# Mutating a nanobody against an anti-sigma factor antagonist

A leucine in one of the target's helices, next to an arginine, offers a hydrophobic contact that side chains from all three loops of the starting nanobody share. The target is an anti-sigma factor antagonist from Actinokineospora, and the sequence used may be a single domain of it. Every structure here is a prediction, and every effect on binding is estimated from those models rather than measured.

Target sequence: MTSEGIGSAVVVPVGDRVDADTLGAVADHIPTRPAAIVLDLTAVSFLDSAALSLLVTEHNRCADHGIPLRLVADTSVVTRPIELTGLDRLLDIHPTVESAVRAE

Starting nanobody: QVQLVETGGGLVQAGGSLRLSCAASGNTSIPDLMGWYRQAPGKQRELVAAITSALGAIYADSVQGRFTISRDNAKNAVYLQMNSLTPEDTAVYFCNAQQRRRNRPGLTYRYWGQGTQVTVSS

Folding the sequences together gives this model.
């Protein structure tokens, strides 16, 4: 069993924008049944309504397959839009990749 | 148990408008997120718009500027005003509600309505 199999979290780094490539990367990992998918948003420079809608889409997709989705965010560019919309009530936000990987 | 009932679908010409409504009943906690998804024939169901109990709204890129979501927390109702409709908006529209479990993010109860048909003719 590889470190990416059952019981391992998978970290998906996101570039400067959440976009359709982000969706594809998450979809590619779902069949491997990871313990969690961790979206690393620390490099994101802009988060608009379309990006927030993609994050909700990823949340629902992971939930449909029973796989936790965890977001890593440590900048106001990402945390502020999530908090202002109230999506922090649904999305599981962590300050570091280490925190997101260790979460239960 | 939450039950969702959609109304307001129908047939409209391109360029026209429709307003969808959805009310939640049953276990009456205010849903943390309510929204609209759509599914066209042969396509996967996709998010159209969603709105939190704090009234933060989000939109799919394809509907930004044309659709407006709103909600009335006292009535546990969500509304979708759809303007400048095109035939590509033709789909069954589903109301969705999500309620977080035990005040923990990432764990939710999710509920779906039966759907209402929207048809936009050219």
């Amino acid at each position: 069993m590889t470190s990416e199999g059952i019981g391992s979290a998978v970290v998906v780094p996101v570039g400067d924008r959440v976009d359709a490539d982000t969706l594809g990367a998450v979809a590619d990992h779902i069949p491997t049944r990871p313990a969690a998918i961790v979206l690393d948003l620390t490099a994101v420079s802009f988060l608009d309504s379309a990006a927030l809608s993609l994050l909700v889409t990823e949340h629902n997709r992971c939930a449909d397959h029973g796989i936790p989705l965890r977001l890593v965010a440590d900048t106001s560019v990402v945390t502020r839009p999530i908090e202002l919309t109230g999506l922090d009530r649904l999305l599981d936000i962590h300050p570091t990749v280490e925190s997101a990987v260790r979460a239960e | 148990q939450v039950q969702l009932v959609e109304t307001g679908g129908g047939l409209v010409q391109a360029g026209g408008s429709l307003r969808l409504s959805c009310a939640a009943s049953g276990n009456t906690s205010i849903p943390d997120l309510m929204g609209w998804y759509r599914q066209a024939p042969g396509k996967q169901r996709e998010l159209v718009a969603a709105i939190t109990s704090a009234l933060g709204a989000i939109y799919a890129d394809s509907v930004q500027g044309r659709f407006t979501i709103s909600r009335d927390n006292a009535k546990n109702a969500v509304y979708l005003q759809m303007n400048s409709l095109t035939p590509e908006d033709t789909a069954v529209y589903f109301c969705n509600a999500q309620q977080r479990r035990r005040n923990r993010p990432g764990l939710t109860y999710r509920y779906w309505g039966q759907g209402t048909q929207v048809t936009v003719s050219s």

Residues are numbered sequentially along each chain, without an antibody numbering scheme. The leucine is the target's Leu90, which is met by the nanobody's Leu33 in CDR1 and by Gln98 and Thr108 in CDR3. CDR2 lies against the target's stretch from Thr85 to Arg89 and reaches the helix carrying Ser53 and Val56. Farther along that helix, the target's Asn60 and Asp64 provide polar partners for the framework and CDR3.

Each mutant is made from, and compared with, the best design so far, called the reference. At first this is the starting nanobody.

Mutant 1. Threonine in place of Ile30, in CDR1, is expected to enhance affinity. Neither residue makes a steady contact with the target, so the interface offers no direct explanation. A smaller, more polar side chain may suit an exposed position or alter how the loop settles. Thr30 is carried forward in the new reference.

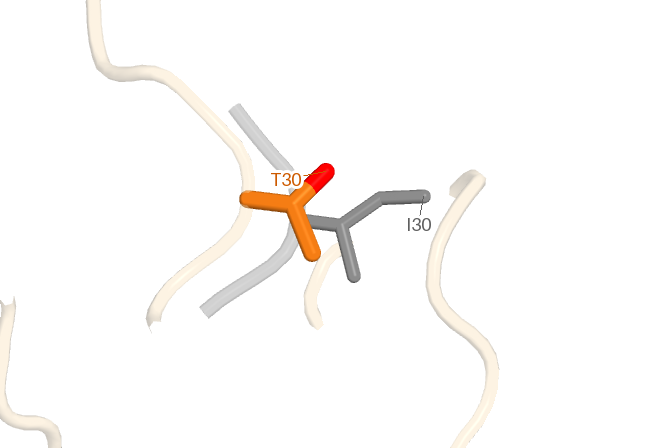
Threonine (orange) in place of Ile30 (gray), with no target residue near enough to draw, though target residues appear in blue in the close-ups that include them. These views use one predicted model apiece and draw its polar contacts as dashes; some don't hold up in repeat predictions, and the text doesn't count them.

Mutant 2. With serine in place of Thr52, in CDR2, predicted binding is essentially unchanged. Threonine hydrogen-bonds to the backbone of the target's Thr85 and rests against Thr85, Gly86 and Leu87. Serine keeps the hydroxyl group and the bond, but without the methyl group it packs only against Gly86. A few contacts shift elsewhere. The hydrogen bond seems to matter more than the extra packing, and the reference keeps Thr52.

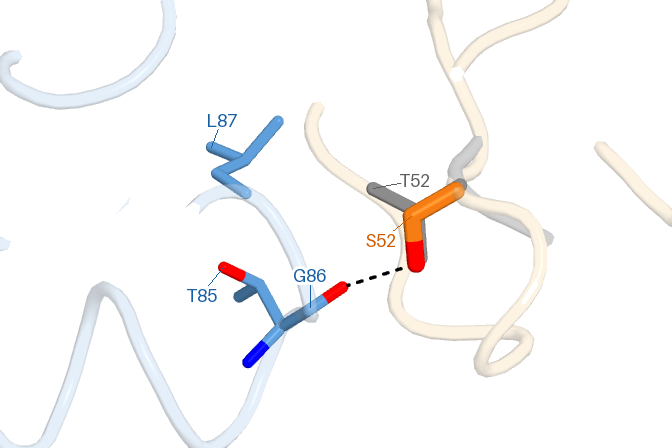
Serine in place of Thr52, beside the target's Thr85, Gly86 and Leu87.

Mutant 3. Serine in place of Asp32, in CDR1, gives a poorer predicted binder. The aspartate only grazes the target's Arg89 and Leu90, whereas serine forms a hydrogen bond to the backbone of Arg89. An added bond therefore need not mean a better design. One possibility is that a negative charge near the arginine is useful even without close contact. Asp32 stays.

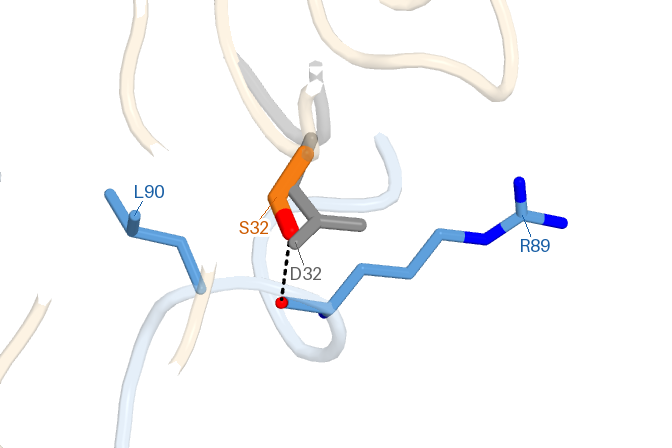
Serine in place of Asp32, with the target's Arg89 and Leu90.

Mutant 4. Tyrosine in place of Gly106, in CDR3, is predicted to impair binding. The glycine lightly touches the target's His59, Pro68, Leu69 and Asp92. The tyrosine ring packs against Pro68 and Glu104, and the nanobody's Arg100 gains a bond to the backbone of the target's Asp88. However, the neighboring Leu107 loses its packing on the target's Gly66 and Pro68, and Thr108 loses its hydrogen bond to His59. The ring probably wins its contacts by displacing the rest of the loop, and glycine is retained.

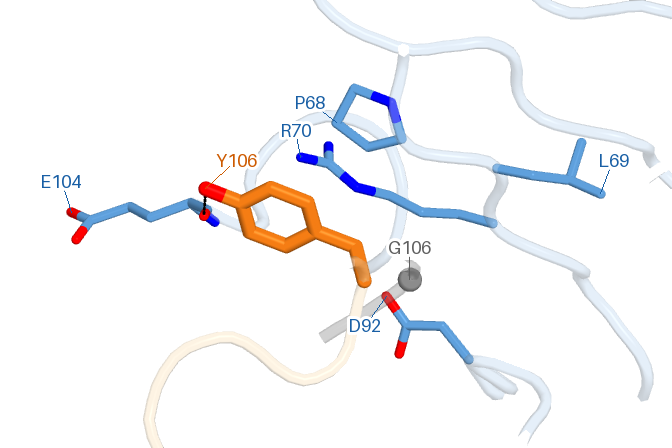
Tyrosine in place of Gly106, among the target's Pro68, Leu69, Arg70, Asp92 and Glu104.

Mutant 5. The mutant with arginine in place of Thr52 is expected to be a much weaker binder. The modelling yields no reliable arrangement of the complex, so no new contacts can be described. Threonine and serine both fit against the target's Thr85 and Gly86 and bond to the backbone there. A long, charged side chain likely has no room, and would also bring positive charge close to the target's Arg89. The reference is unchanged.

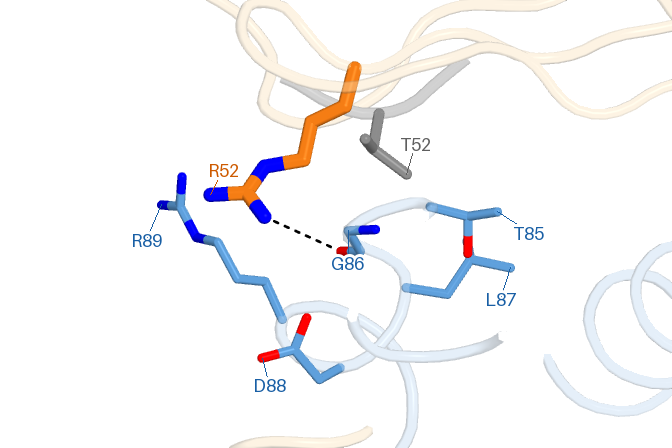
Arginine in place of Thr52, with the target's stretch from Thr85 to Arg89.

Mutant 6. Tryptophan in place of Leu33, in CDR1, is expected to reduce affinity sharply. In the reference, Leu33 packs against the target's Leu90, a natural pairing of aliphatic side chains. With tryptophan, the nanobody can no longer be placed on the target with confidence. Although also hydrophobic, the rigid double ring is presumably too large for the space. Leu33 remains.

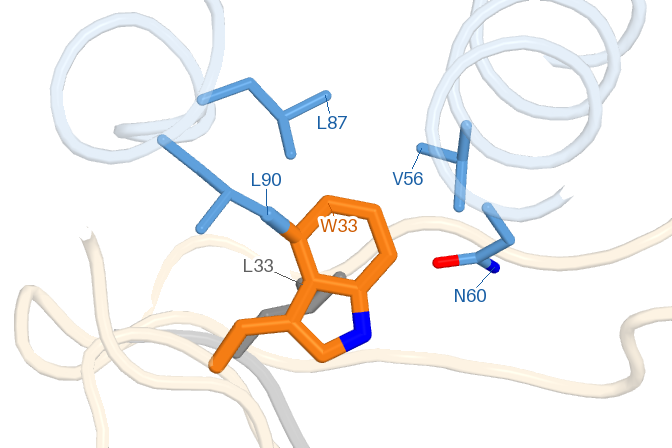
Tryptophan in place of Leu33, near the target's Val56, Asn60, Leu87 and Leu90.

Mutant 7. With arginine in place of Gly56, in CDR2, predicted binding is greatly reduced. The glycine's backbone hydrogen-bonds to the backbone of the target's Thr85, while arginine merely packs against that residue. The nanobody's Ser53 and Arg110 also lose hydrogen bonds, to the target's Arg89 and Asn60 respectively, and a new salt bridge from Asp32 to Arg89 does not make up the difference. Glycine may allow a turn or a close approach that a side chain hinders, and it is kept.

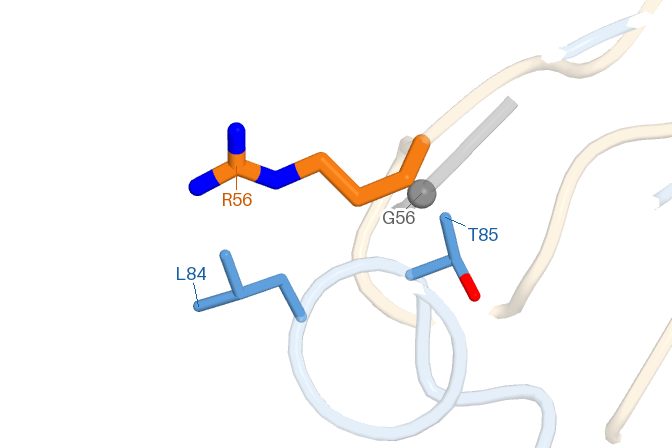
Arginine in place of Gly56, next to the target's Leu84 and Thr85.

Mutant 8. Aspartate in place of Ala54, in CDR2, is predicted to improve binding. Both residues only brush the target's Thr85, Gly86 and Arg89. Elsewhere, the nanobody's Asp61 gains packing on the target's Ala50, Arg110 shifts from the target's Asn60 toward Asp64, and the nanobody's Ser53 loses its bond to Arg89. These changes do not clearly account for the gain. The new negative charge may complement Arg89 at a distance, though it forms no salt bridge. Asp54 joins Thr30 in the reference.

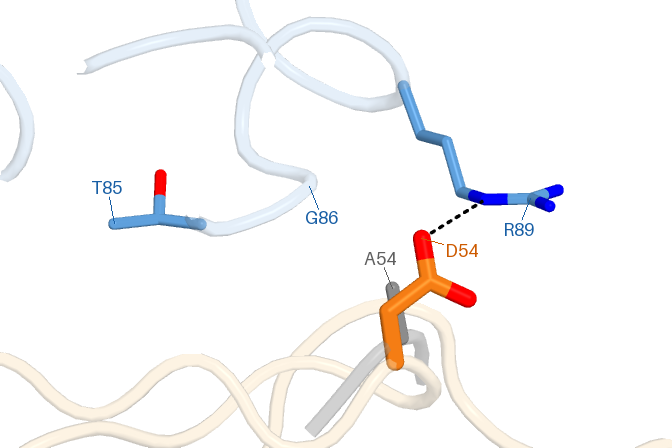
Aspartate in place of Ala54, with the target's Thr85, Gly86 and Arg89.

Mutant 9. Serine in place of Gly56 makes a far poorer predicted binder. In the current reference the glycine has only slight contact with the target's Thr85, and serine packs against it. The nanobody's Ser53 and Arg110 gain hydrogen bonds, but Ile58 loses its packing on the target's Leu87, and Leu107 comes away from Ala63 and Gly66. Since a small side chain and a large one both do badly, the position probably depends on glycine's backbone freedom or lack of bulk. Gly56 is again retained.

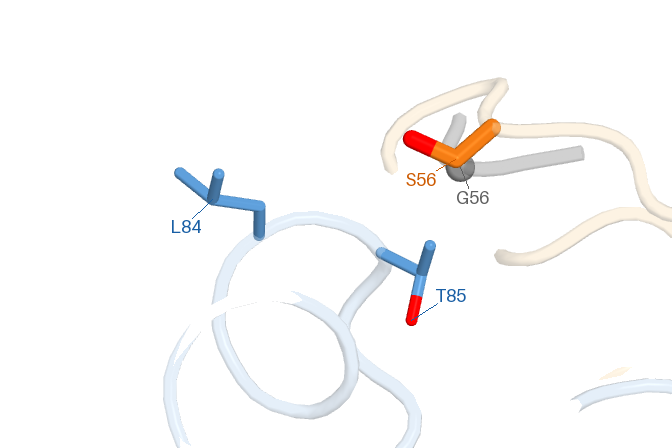
Serine in place of Gly56, next to the target's Leu84 and Thr85.

Mutant 10. Alanine in place of Arg110, in CDR3, is expected to reduce affinity. Arginine lies against the target's Ala63 and Asp64 and forms a salt bridge with the latter, which alanine can scarcely reach. The nanobody's Gln98 also loses a hydrogen bond to the target's His59. The likely cost is that Asp64 is left without a polar partner at this position. The mutation is dropped.

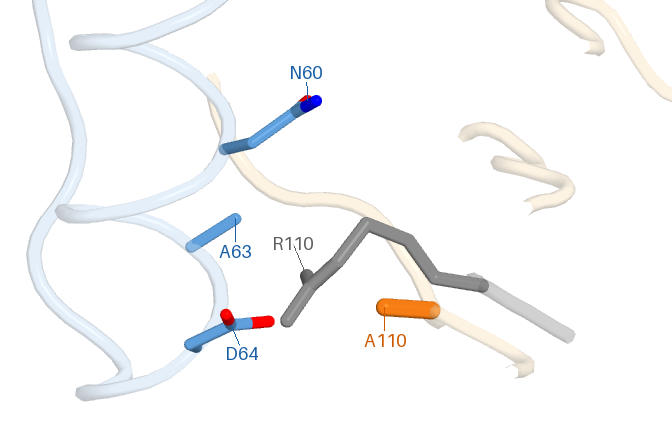
Alanine in place of Arg110, facing the target's Asn60, Ala63 and Asp64.

Mutant 11. Glycine in place of Arg110 is also expected to give a weaker binder. The salt bridge and packing disappear, and glycine makes no lasting contact of its own. The nanobody's Gln98 loses hydrogen bonds to the target's His59 and Asn60, although it now packs on Asn60, and Leu33 gains contact with the target's Val56. As with alanine, the result suggests that this polar patch needs a side chain able to bond to it. The reference does not change.

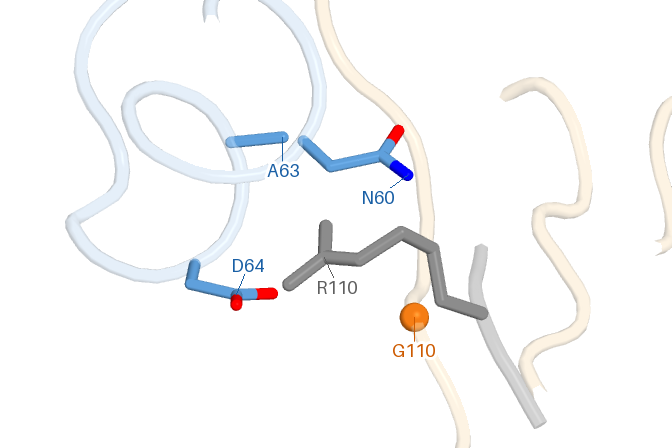
Glycine in place of Arg110, facing the target's Asn60, Ala63 and Asp64.

Mutant 12. With proline in place of Arg101, in CDR3, predicted binding is reduced. Neither residue contacts the target steadily, so the effect appears indirect. The adjacent Arg100 gains contacts with the target's Leu90, Leu91 and Asp92, while the nanobody's Ile58, Tyr59 and Asp61 lose theirs with the target's Ser53, Ser49 and Ala50. Proline restricts the backbone, and may reshape CDR3 enough to tilt the other side of the nanobody away. Arg101 stays.

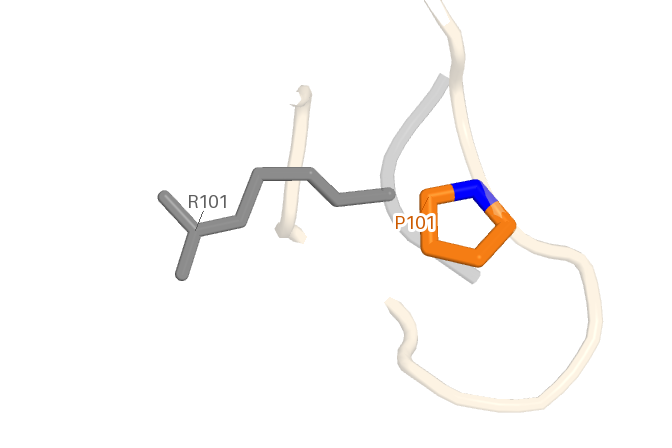
Proline in place of Arg101, with no target residue close enough to show.

Mutant 13. Valine in place of Ala57, in CDR2, leaves predicted binding about the same. Alanine just touches the target's Ser49, and valine has no stable contact. The neighboring Ile58 loses packing on the target's Leu52 and Val56, and Tyr59 loses its backbone bond to Ser49. This edge of the interface seems to tolerate some loosening. With nothing gained, Ala57 is kept.

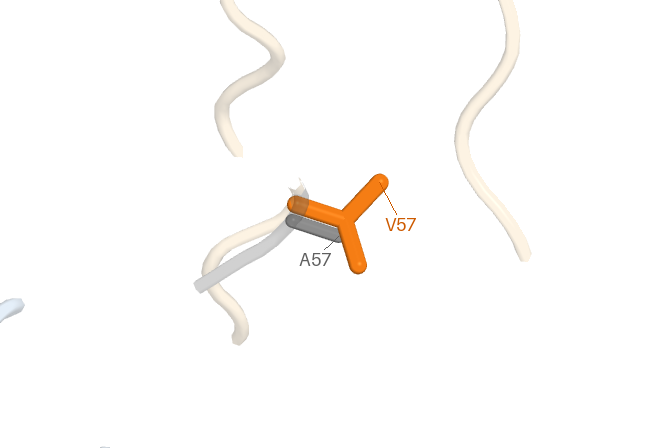
Valine in place of Ala57, too far from the target for any of its residues to be drawn.

Mutant 14. The mutant with asparagine in place of Arg110 is expected to be a stronger binder. Asparagine gives up the salt bridge but hydrogen-bonds to both Asn60 and Asp64 of the target and still packs on Ala63. The nanobody's framework residue Arg45 now forms a salt bridge with Asp64, while Asn96 bonds to Asn60 and Tyr37 packs against it. Some contacts of the nanobody's Ile58, Tyr59 and Asp61 are lost. A compact amide apparently supplies the bonding that alanine and glycine lack, while leaving room for neighbors to engage the same patch. Asn110 enters the reference.

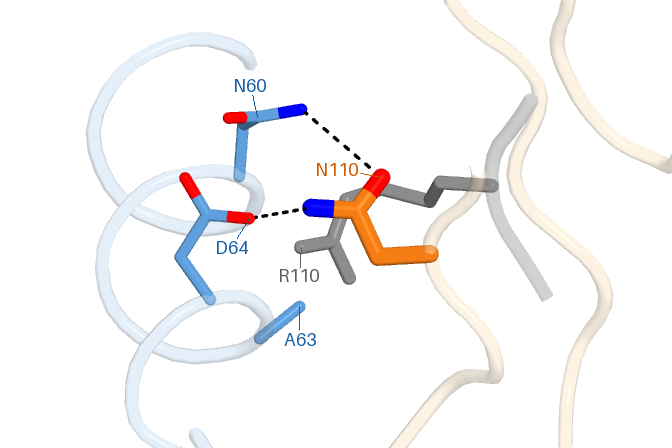
Asparagine in place of Arg110, facing the target's Asn60, Ala63 and Asp64.

Mutant 15. Glycine in place of Leu33 is predicted to impair binding severely. The side chain that packed against the target's Leu90 is gone, and no dependable model of the complex emerges. Together with the tryptophan mutant, this suggests a space that must be filled but cannot be overfilled. Leu33 is retained.

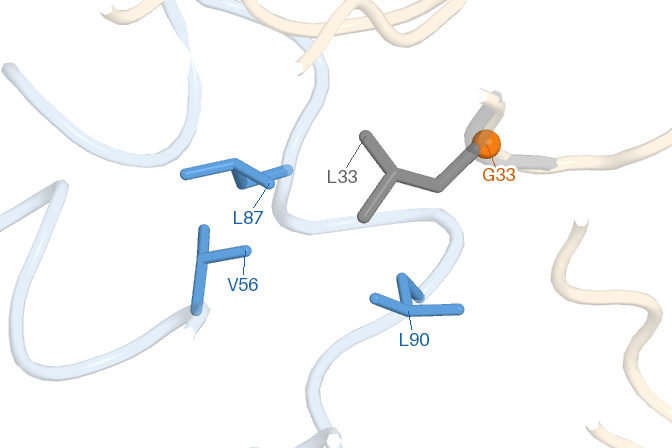
Glycine in place of Leu33, with the mutant overlaid on the reference's pose beside the target's Val56, Leu87 and Leu90.

Mutant 16. Lysine in place of Arg100, in CDR3, has no clear effect on predicted binding. Arginine packs against the target's Asp92 and forms a salt bridge with it, whereas lysine only skims Arg89 and Leu90. The salt bridge evidently adds little in the model, perhaps because it is exposed to water or because retaining the positive charge is enough. The reference keeps Arg100.

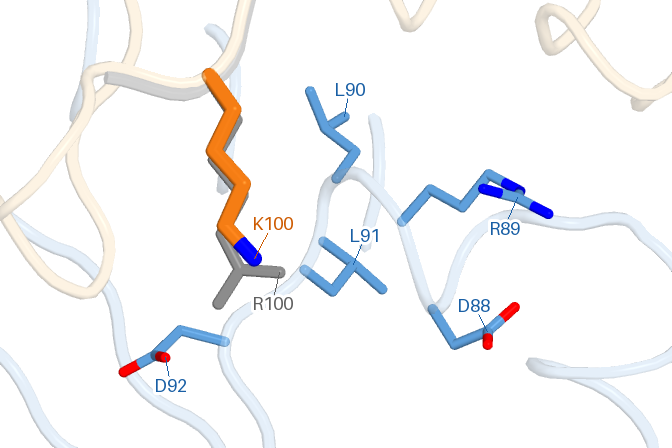
Lysine in place of Arg100, with the target's stretch from Asp88 to Asp92.

The best design overall is mutant 14, which carries threonine in place of Ile30, aspartate in place of Ala54 and asparagine in place of Arg110. It is a far better predicted binder than the starting nanobody, and its interface is modelled with confidence.

Final nanobody: QVQLVETGGGLVQAGGSLRLSCAASGNTSTPDLMGWYRQAPGKQRELVAAITSDLGAIYADSVQGRFTISRDNAKNAVYLQMNSLTPEDTAVYFCNAQQRRRNRPGLTYNYWGQGTQVTVSS

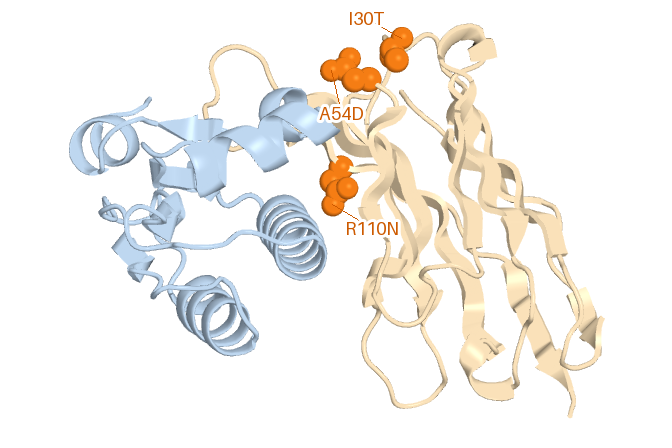
The whole final complex, with the target in pale blue, the nanobody in pale orange and the side chains that differ from the start as orange spheres.

Against this target, the predictions favor a medium-sized hydrophobic side chain on the target's Leu90, supplied by the nanobody's Leu33. Along the target's Thr85 to Leu87, they favor a small hydroxyl-bearing residue at nanobody position 52 and glycine at 56. Aspartate is preferred at nanobody positions 32 and 54, near the target's Arg89, and threonine over isoleucine at 30, for reasons the contacts leave open.

At the target's Asn60 and Asp64, the models favor a polar network, with asparagine at nanobody position 110 supported by Tyr37, Arg45, Asn96 and Trp112. CDR3 does better with glycine than tyrosine at 106, and in the final model that glycine bonds backbone to backbone with the target's Leu69 while Leu107 lies along Gly66 to Pro68. The predictions argue against bulk at nanobody positions 33, 52 and 106, a side chain at 56, proline at 101, and stripping the side chain from 33 or 110.